# Side-chain swaps in an antibody Fv designed against UPF0235 protein HY329_02040

The target is the bacterial UPF0235 protein HY329_02040, or possibly one domain of it.

Target sequence: MTAHLDVRVQPGAKRESVTAQPDGSLRVSVRAPALEGRANRAVEELLAKTLGIPRSRVRIIRGESARQKVVEVETLDAEECLRRIGS

Starting antibody Fv, heavy chain (HC) and light chain (LC): VH: QVQLQQSGAELVRAGSSVKMSCKASGYTSRFPSFNWVKQRPGQGLEWIGYIYAYNGQTSYNEKFKGKTTLTVDRSSSTAYMQLRSLTSEDAAVYFCARSDRSSSSRGPSFFDSWGQGTTLTVSS VL: DIQMTQTTSSLSASLGDRVTISCRASQDIDNVLNWYQQKPDGTVKLLIYYAKHLKSGVPSRFSGSGSGTDYSLTISNLEHEDIATYFCQQGLQPPLTFGGGTKLEIK

In silico complex, binder last:
Amino acid sequence: MTAHLDVRVQPGAKRESVTAQPDGSLRVSVRAPALEGRANRAVEELLAKTLGIPRSRVRIIRGESARQKVVEVETLDAEECLRRIGS
Amino acid sequence: QVQLQQSGAELVRAGSSVKMSCKASGYTSRFPSFNWVKQRPGQGLEWIGYIYAYNGQTSYNEKFKGKTTLTVDRSSSTAYMQLRSLTSEDAAVYFCARSDRSSSSRGPSFFDSWGQGTTLTVSS
Amino acid sequence: DIQMTQTTSSLSASLGDRVTISCRASQDIDNVLNWYQQKPDGTVKLLIYYAKHLKSGVPSRFSGSGSGTDYSLTISNLEHEDIATYFCQQGLQPPLTFGGGTKLEIK
């Protein structure tokens, strides 16, 4: 089972956050700068932590160099991901 | 894993309508887009459209807009496709398929689960 | 609409062979290219999504490559279970469209 999350990333933020939008997309803020690789790892880590799952189950699969990304999550569906984020 | 169970084969007279179903079971999301795909013998696959289960939002291939109506029952995780004014051109196998994507404002990119197909035969 | 073309409609190969199935889009589809397997009994499964990502549970002898308008599916070490028709599909924009399919048979 895999879910695909539509994510917009804000790198270099003062605070880290994960916020669900009304359309089911996510806004993700990370402290890490927009240096290739650093922000992406921080997004994966923050999402894994927020979802309460191992980091190995969270992977950016599209938009690695863009702020608009698709993130793959294993073993959860999208509804459960959004529920955990909204709690 | 998600399983998509489609309703049985249909034999229907030309000019009438048919409604077929696709039930999602197992570890299921209420946010998936249910997609419908047509396959005629000796021809390829044609995407008909999708319905987003959460809010009932639809998008149709223009080719099928006057032919099809997509609906969903969220409580039973069941999607429906109605085909109207049947002709021999509508005789085909119809698949339902889904992808589990969090945003309703973005259409499906790929189909990670497929139903077994529903065969429609149209008689004169 | 984006047209997807698989110029080879059928392909015959031997067990253990390496085969490559090609797919061309009428315009750049930004790697939003997927591959499906349809078995002789009619069942359809996703193999590869976003050009190169292997779906969980699909054997590693399947791989995808390409970019822009030109994409390929490669099956290494061909097995009997690989007898099927293979379809490419673009997911970049509606209407979502499929290639015509490539039927793989084993000699």
């Amino acid at each position: 089972m895999t879910a695909h999350l539509d994510v917009r990333v804000q790198p270099g933020a003062k605070r880290e956050s994960v916020t669900a939008q009304p359309d089911g997309s996510l806004r993700v803020s990370v402290r890490a700068p927009a240096l290739e690789g650093r922000a992406n790892r921080a997004v994966e880590e923050l999402l894994a932590k927020t979802l309460g799952i191992p980091r190995s189950r969270v992977r950016i699969i599209r938009g690695e160099s863009a702020r608009q990304k698709v993130v793959e999550v294993e073993t959860l569906d999208a509804e459960e991901c959004l529920r955990r984020i909204g709690s | 894993q998600v399983q998509l169970q489609q309703s049985g084969a249909e034999l229907v007279r030309a000019g009438s309508s048919v409604k077929m179903s696709c039930k999602a079971s197992g570890y299921t999301s209420r946010f998936p887009s249910f997609n419908w795909v047509k396959q005629r013998p000796g021809q390829g696959l044609e995407w008909i459209g999708y319905i987003y289960a959460y809010n009932g939002q639809t998008s149709y291939n223009e080719k099928f807009k006057g032919k099809t109506t997509l609906t969903v029952d969220r409580s039973s995780s069941t999607a429906y496709m109605q085909l109207r004014s049947l002709t021999s051109e509508d005789a085909a196998v119809y698949f339902c398929a889904r992808s589990d994507r969090s945003s309703s404002s973005r259409g499906p990119s790929f189909f990670d689960s497929w139903g077994q197909g529903t065969t429609l035969t149209v008689s004169s | 609409d984006i047209q997807m073309t698989q110029t080879t409609s059928s392909l015959s190969a031997s067990l253990g062979d390496r085969v490559t199935i090609s797919c061309r889009a009428s315009q750049d589809i930004d790697n939003v290219l997927n591959w499906y397997q349809q078995k002789p009994d009619g069942t359809v499964k996703l193999l590869i999504y976003y050009a190169k990502h292997l779906k969980s549970g699909v054997p590693s002898r399947f791989s995808g490559s390409g970019s822009g308008t030109d994409y390929s599916l490669t099956i290494s070490n061909l097995e009997h279970e690989d007898i099927a028709t293979y379809f490419c599909q673009q997911g970049l924009q509606p209407p979502l469209t499929f290639g015509g399919g490539t039927k793989l048979e084993i000699k």

The site spans target strands bearing His4, Asp6, Ile61, Arg62 and Glu72, loop residues Asp23 and Asp77, and a helix bearing Ala78, Glu79 and Leu82. Numbering is sequential along each chain, not by an antibody scheme. All structures and binding outcomes here are computed, not measured. Each design is built on the running best and compared with it.

## Design 1: HC Phe110 to Leu

HC Phe110, in CDR-H3, rests against target His4 and is swapped for Leu. Predicted binding is essentially unchanged, so the starting design remains the running best. Leucine only grazes His4, but LC Tyr49 now meets that residue and may compensate.

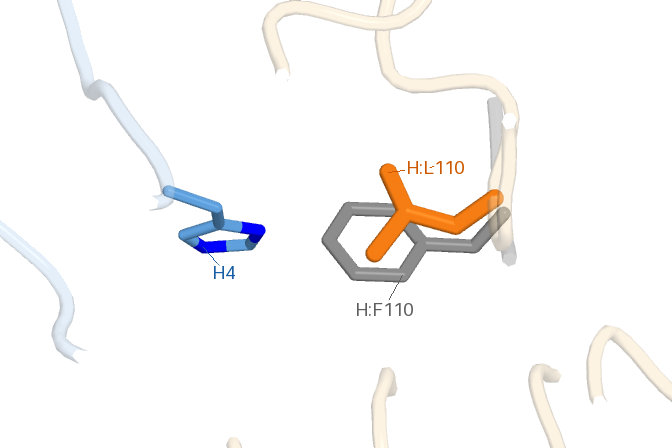
HC Phe110 to Leu beside target His4, with the old side chain gray, the new one orange and target residues blue. Throughout, dashed lines are the polar contacts of just the one model drawn; some don't hold up in repeat predictions, and the text doesn't count them.

## Design 2: HC Phe110 to Leu, LC Val32 to Asp

HC Phe110 to Leu is paired with LC Val32 to Asp, in CDR-L1, where the valine lies against target Arg62. Predicted binding is stronger, and both swaps are carried forward. The aspartate keeps that contact and adds a salt bridge. Since Leu110 alone made little difference, the gain probably comes from giving the positive arginine an acidic partner.

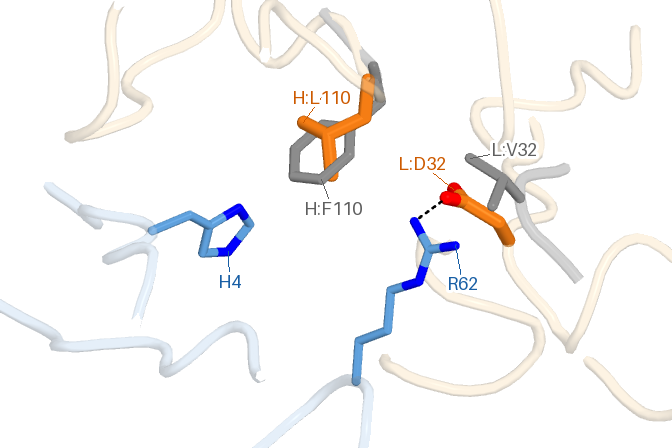
LC Val32 to Asp and HC Phe110 to Leu, with target His4 and Arg62.

## Design 3: HC Arg101 to Asn, HC Ser104 to Arg

In CDR-H3, HC Arg101, salt-bridged to target Asp6, becomes Asn, and HC Ser104, whose backbone hydrogen-bonds to that of target Asp23, becomes Arg. The pair gives much weaker predicted binding and is dropped. The Fv cannot be placed reliably, so its contacts are unknown. Losing the charge pair or crowding the loop could be responsible.

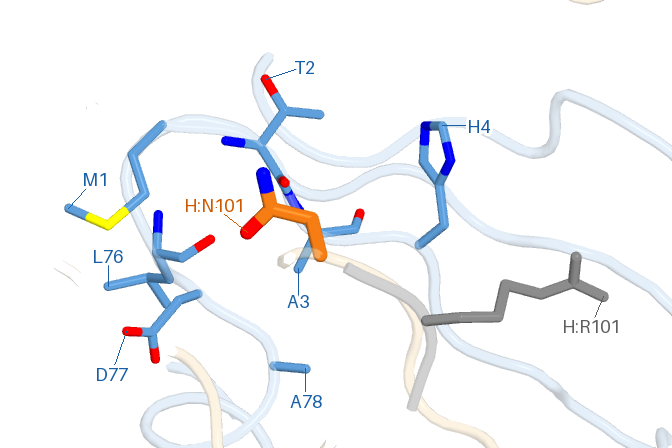
HC Arg101 to Asn, laid onto the earlier design's pose, near target residues including His4, Asp77 and Ala78.

## Design 4: HC Asp100 to Glu, HC Ser104 to Leu

HC Asp100 to Glu alters a CDR-H3 residue that touches target Ala3 and Asp77 and hydrogen-bonds to the backbones of His4 and Ala78. HC Ser104 to Leu accompanies it, at the backbone link to target Asp23. With stronger predicted binding, this becomes the running best. Glu100 only brushes the target, while Leu104 keeps the backbone bond. HC Ser102 gains a backbone bond to target Ser25, and LC Tyr50 reaches target Val70. The Fv may sit slightly differently, but neither swap can be credited alone.

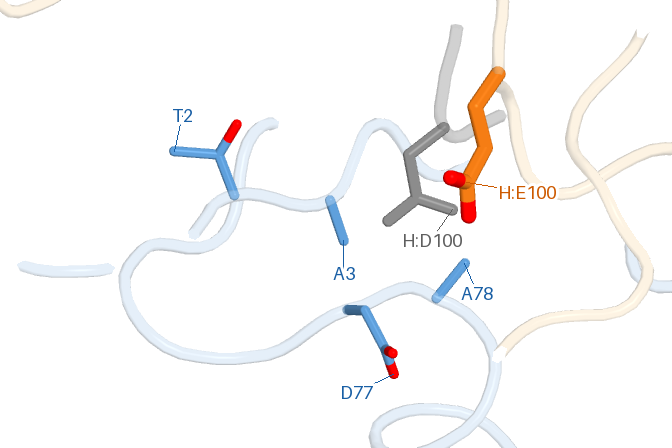
HC Asp100 to Glu, with target Thr2, Ala3, Asp77 and Ala78.

## Design 5: HC Ser102 to Tyr, HC Arg106 to Pro

HC Ser102, which touches target Leu5 and hydrogen-bonds to the backbones of His4, Asp6, Gly24 and Ser25, becomes Tyr. HC Arg106, bonded to target Asp6 and Gln68, becomes Pro. Predicted binding is far weaker, and neither swap is kept. No trustworthy pose emerges. Proline removes a charge and restricts the backbone, and a rigid ring may fit poorly at 102; either could disrupt CDR-H3.

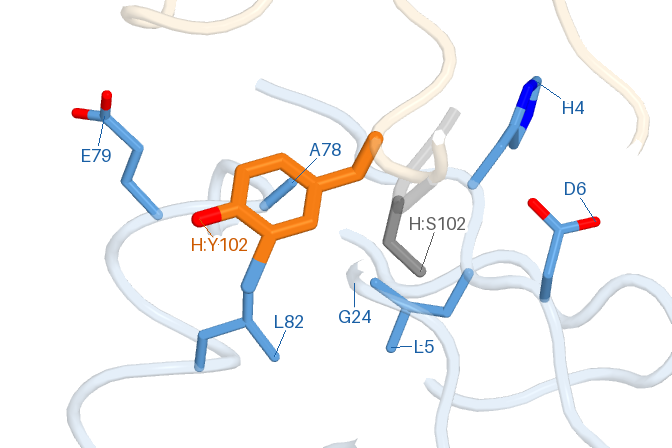
HC Ser102 to Tyr, with target residues including His4, Leu5, Asp6 and Gly24.

## Design 6: HC Phe31 to Ile

HC Phe31, in CDR-H1, nestles against target Gly24, Ala78 and Leu82 and is swapped for Ile. This leaves predicted binding much weaker, so Phe stays. Isoleucine makes no lasting target contact. Although hydrophobic, it branches close to the backbone and may be the wrong shape to reach this patch.

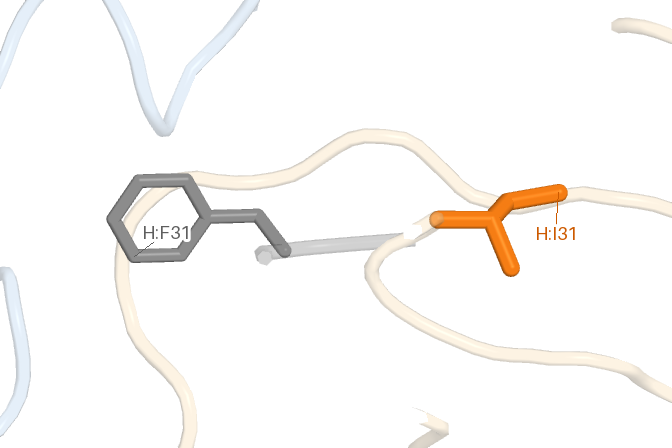
HC Phe31 to Ile, with the old binder laid onto the new pose and no target residue close enough to draw.

## Design 7: HC Pro32 to Val

HC Pro32, in CDR-H1, has no persistent target contact and is swapped for Val. Predicted binding is stronger, and Val32 joins the running best. Valine also stays off the target, so contacts do not explain the gain. Removing proline may let the loop settle more favorably.

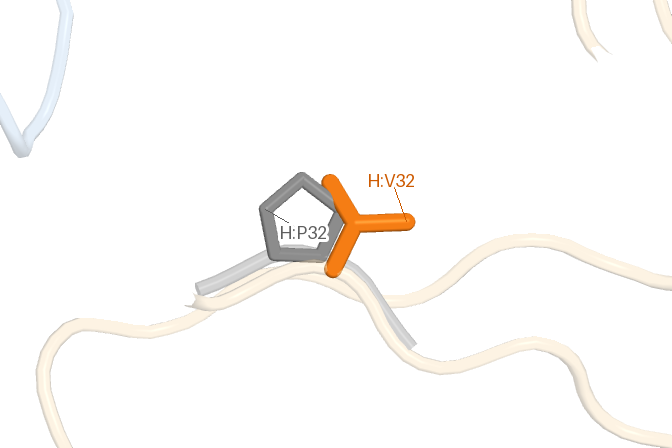
HC Pro32 to Val, with no target residue close enough to draw.

## Design 8: HC Phe31 to Leu, LC Pro94 to Leu

HC Phe31, against target Gly24, Ala78 and Leu82, becomes Leu, as does LC Pro94, a CDR-L3 residue without regular target contact. Predicted binding is about the same, and the running best stands. Leu31 meets target Ala78, Glu79 and Leu82, apparently substituting for the ring, while Leu94 remains uninvolved.

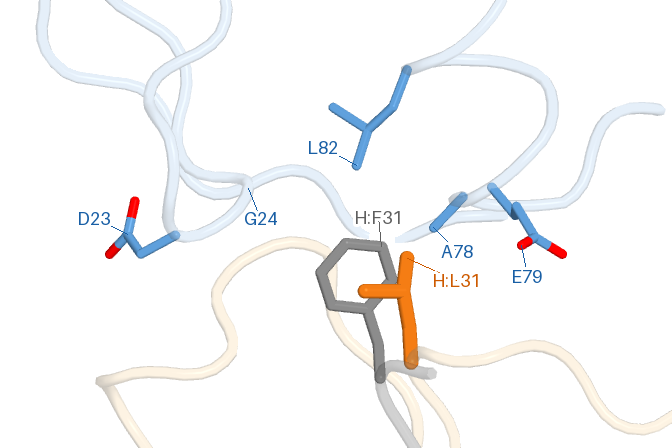
HC Phe31 to Leu, with target Asp23, Gly24, Ala78, Glu79 and Leu82.

## Design 9: HC Phe31 to Leu

HC Phe31 to Leu is now made alone, at the same patch beside the target helix. Little changes in predicted binding, and Phe is retained. Leucine touches target Ala78 and Glu79. An aromatic ring thus seems unnecessary, and branching farther from the backbone may give Leu the fit that Ile lacks.

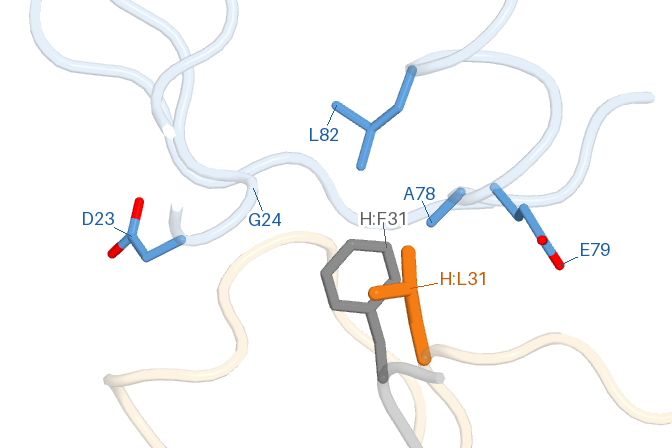
HC Phe31 to Leu on its own, with target residues including Ala78, Glu79 and Leu82.

## Design 10: LC Asp32 to Tyr

LC Asp32, salt-bridged to target Arg62, is swapped for Tyr. The result is weaker predicted binding, so Asp stays. Tyrosine touches and hydrogen-bonds to Arg62 but, like the original valine, is uncharged. This suggests that negative charge matters more here than contact alone.

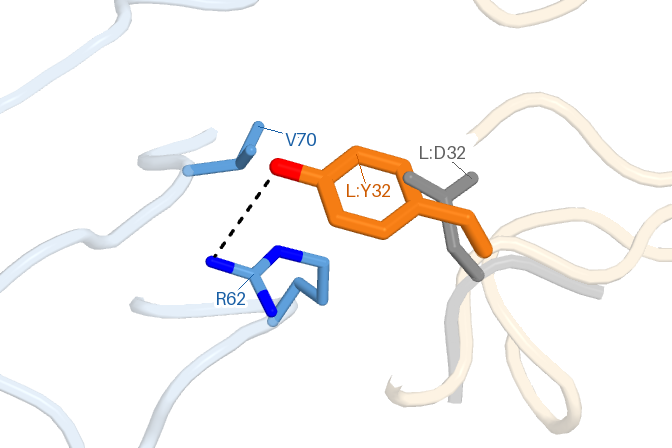
LC Asp32 to Tyr, with target Arg62 and Val70.

## Design 11: HC Ser29 to Val, LC Asp30 to Phe

HC Ser29, in CDR-H1 against target Glu79, becomes Val. LC Asp30, which holds target Arg62 through a salt bridge and a backbone hydrogen bond, becomes Phe. Predicted binding is weaker, and both are discarded. Val29 loses touch with the target, Phe30 only skims Arg62, and HC Arg30 loses its backbone bond to Glu79. Both swaps put nonpolar groups beside charged residues, so either may contribute.

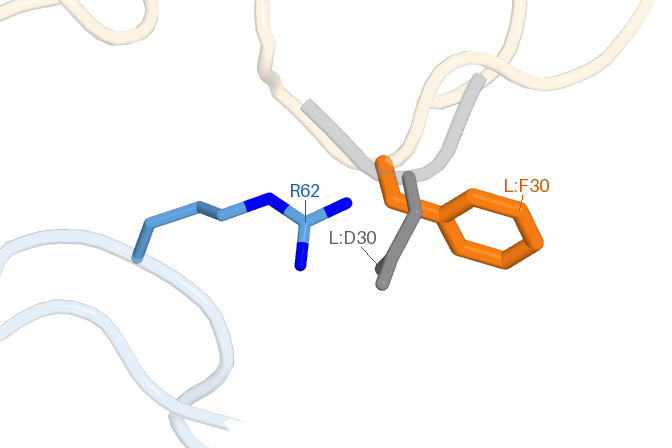
LC Asp30 to Phe, with target Arg62.

## Design 12: HC Ser102 to Arg

HC Ser102, which touches target Leu5 and hydrogen-bonds to the surrounding target backbone, is swapped for Arg. Stronger predicted binding makes this the running best. Arginine lies along target His4, Leu5, Asp6 and Val70, forming a backbone bond and a salt bridge with Asp6, while HC Arg101 gives up its own bridge. The long, flexible side chain probably combines packing with charge pairing well enough to offset the nearby positive charge of target Arg62.

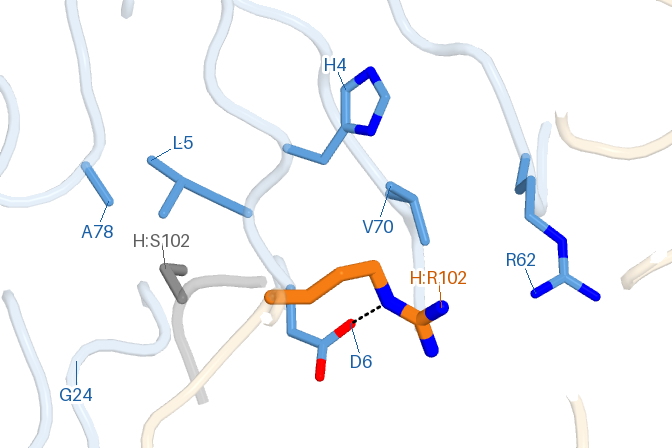
HC Ser102 to Arg, with target residues including His4, Leu5, Asp6, Arg62 and Val70.

## Design 13: HC Glu100 to Asp, LC Asp30 to Glu

HC Glu100, now hydrogen-bonded to the backbone of target Ala78, returns to Asp, and LC Asp30, paired with target Arg62, becomes Glu. Although both preserve charge, predicted binding is far weaker, and the pair is set aside. Glu30 keeps its bonds to Arg62, whereas Asp100 loses target contact and HC Arg106 comes close to the like-charged Arg62. The shorter acid may no longer reach Ala78 in this loop, though neither swap is tested alone.

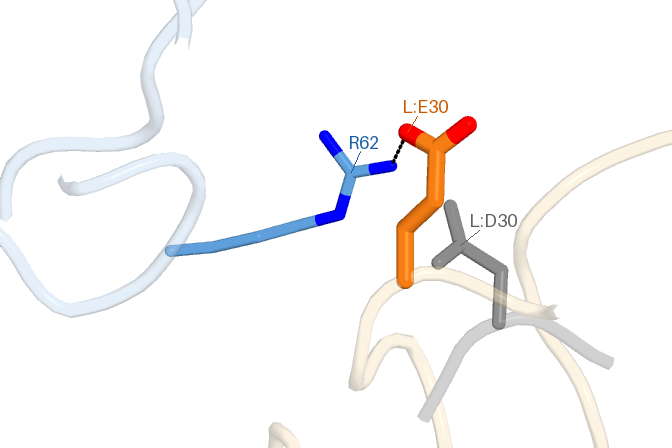
LC Asp30 to Glu, with target Arg62.

## Design 14: HC Glu100 to Leu, LC Asp30 to Asn

The same partners of target Ala78 and Arg62 change, with HC Glu100 to Leu and LC Asp30 to Asn. Here predicted binding is weaker, and the running best holds. Leu100 loses the Ala78 bond and merely brushes target Thr2, while Asn30 keeps its backbone bond to Arg62 without the salt bridge. Either lost interaction could account for the decline.

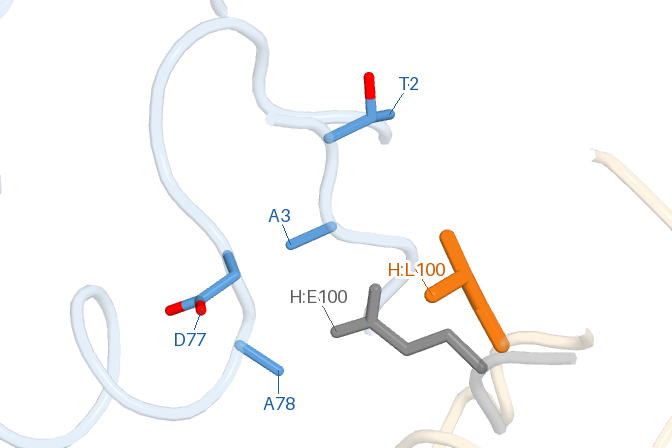
HC Glu100 to Leu, with target Thr2, Ala3, Asp77 and Ala78.

## Design 15: LC Asn31 to Phe

LC Asn31, in CDR-L1, lightly touches target Arg62 and is swapped for Phe. Predicted binding holds level, and the swap is not adopted. The ring finds no stable contact, suggesting that this position contributes little.

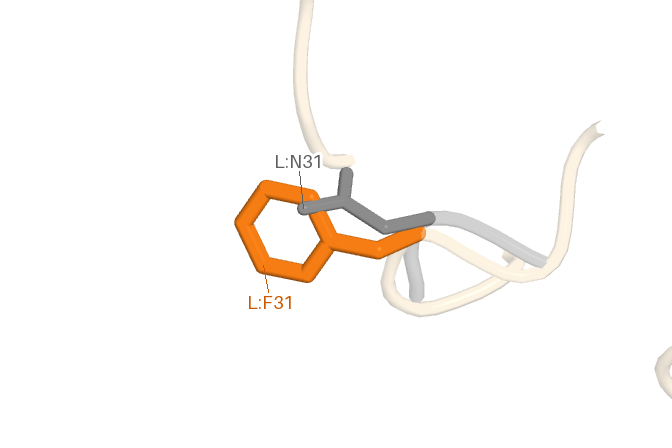
LC Asn31 to Phe, with no target residue close enough to draw.

## The final design and what the target favors

Design 12 is the overall best, with a confidently modelled interface and far stronger predicted binding than the start. It carries HC Val32, Glu100, Arg102, Leu104 and Leu110, plus LC Asp32.

Final sequence: VH: QVQLQQSGAELVRAGSSVKMSCKASGYTSRFVSFNWVKQRPGQGLEWIGYIYAYNGQTSYNEKFKGKTTLTVDRSSSTAYMQLRSLTSEDAAVYFCARSERRSLSRGPSLFDSWGQGTTLTVSS VL: DIQMTQTTSSLSASLGDRVTISCRASQDIDNDLNWYQQKPDGTVKLLIYYAKHLKSGVPSRFSGSGSGTDYSLTISNLEHEDIATYFCQQGLQPPLTFGGGTKLEIK

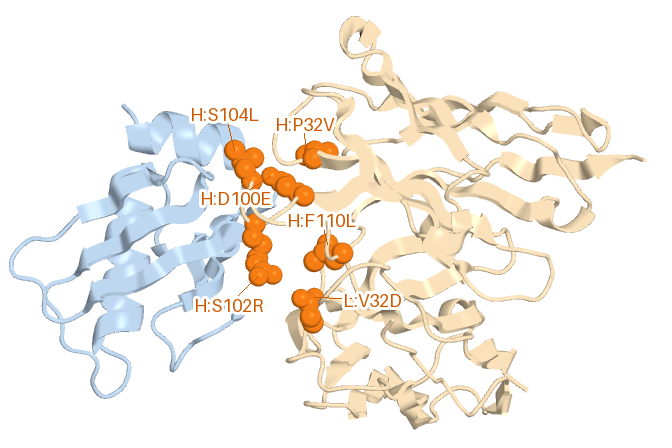
The final complex, with the target pale blue, the binder pale orange and side chains that differ from the start as orange spheres.

The predictions favor matching the target's charges: acids at LC 32 and probably LC 30 for Arg62, arginines at HC 102 and 106 for Asp6, and HC Arg30 for Glu79. HC 31 needs a hydrophobic side chain that reaches the helix, Phe or Leu, and HC 32 does better with Val than Pro. Glu appears to suit HC 100, where it bonds to the target's Ala78 backbone, though the evidence comes from paired swaps. HC residues 103 to 105 hold target Asp23, while LC Tyr49, Tyr50 and His53 cover target His4, Ile61, Arg62 and Glu72.

The predictions argue against Ile at HC 31, removing the acids facing target Arg62, and the CDR-H3 combinations Asn101 with Arg104 and Tyr102 with Pro106. Even swaps that preserve charge merit caution, since side-chain length may matter too.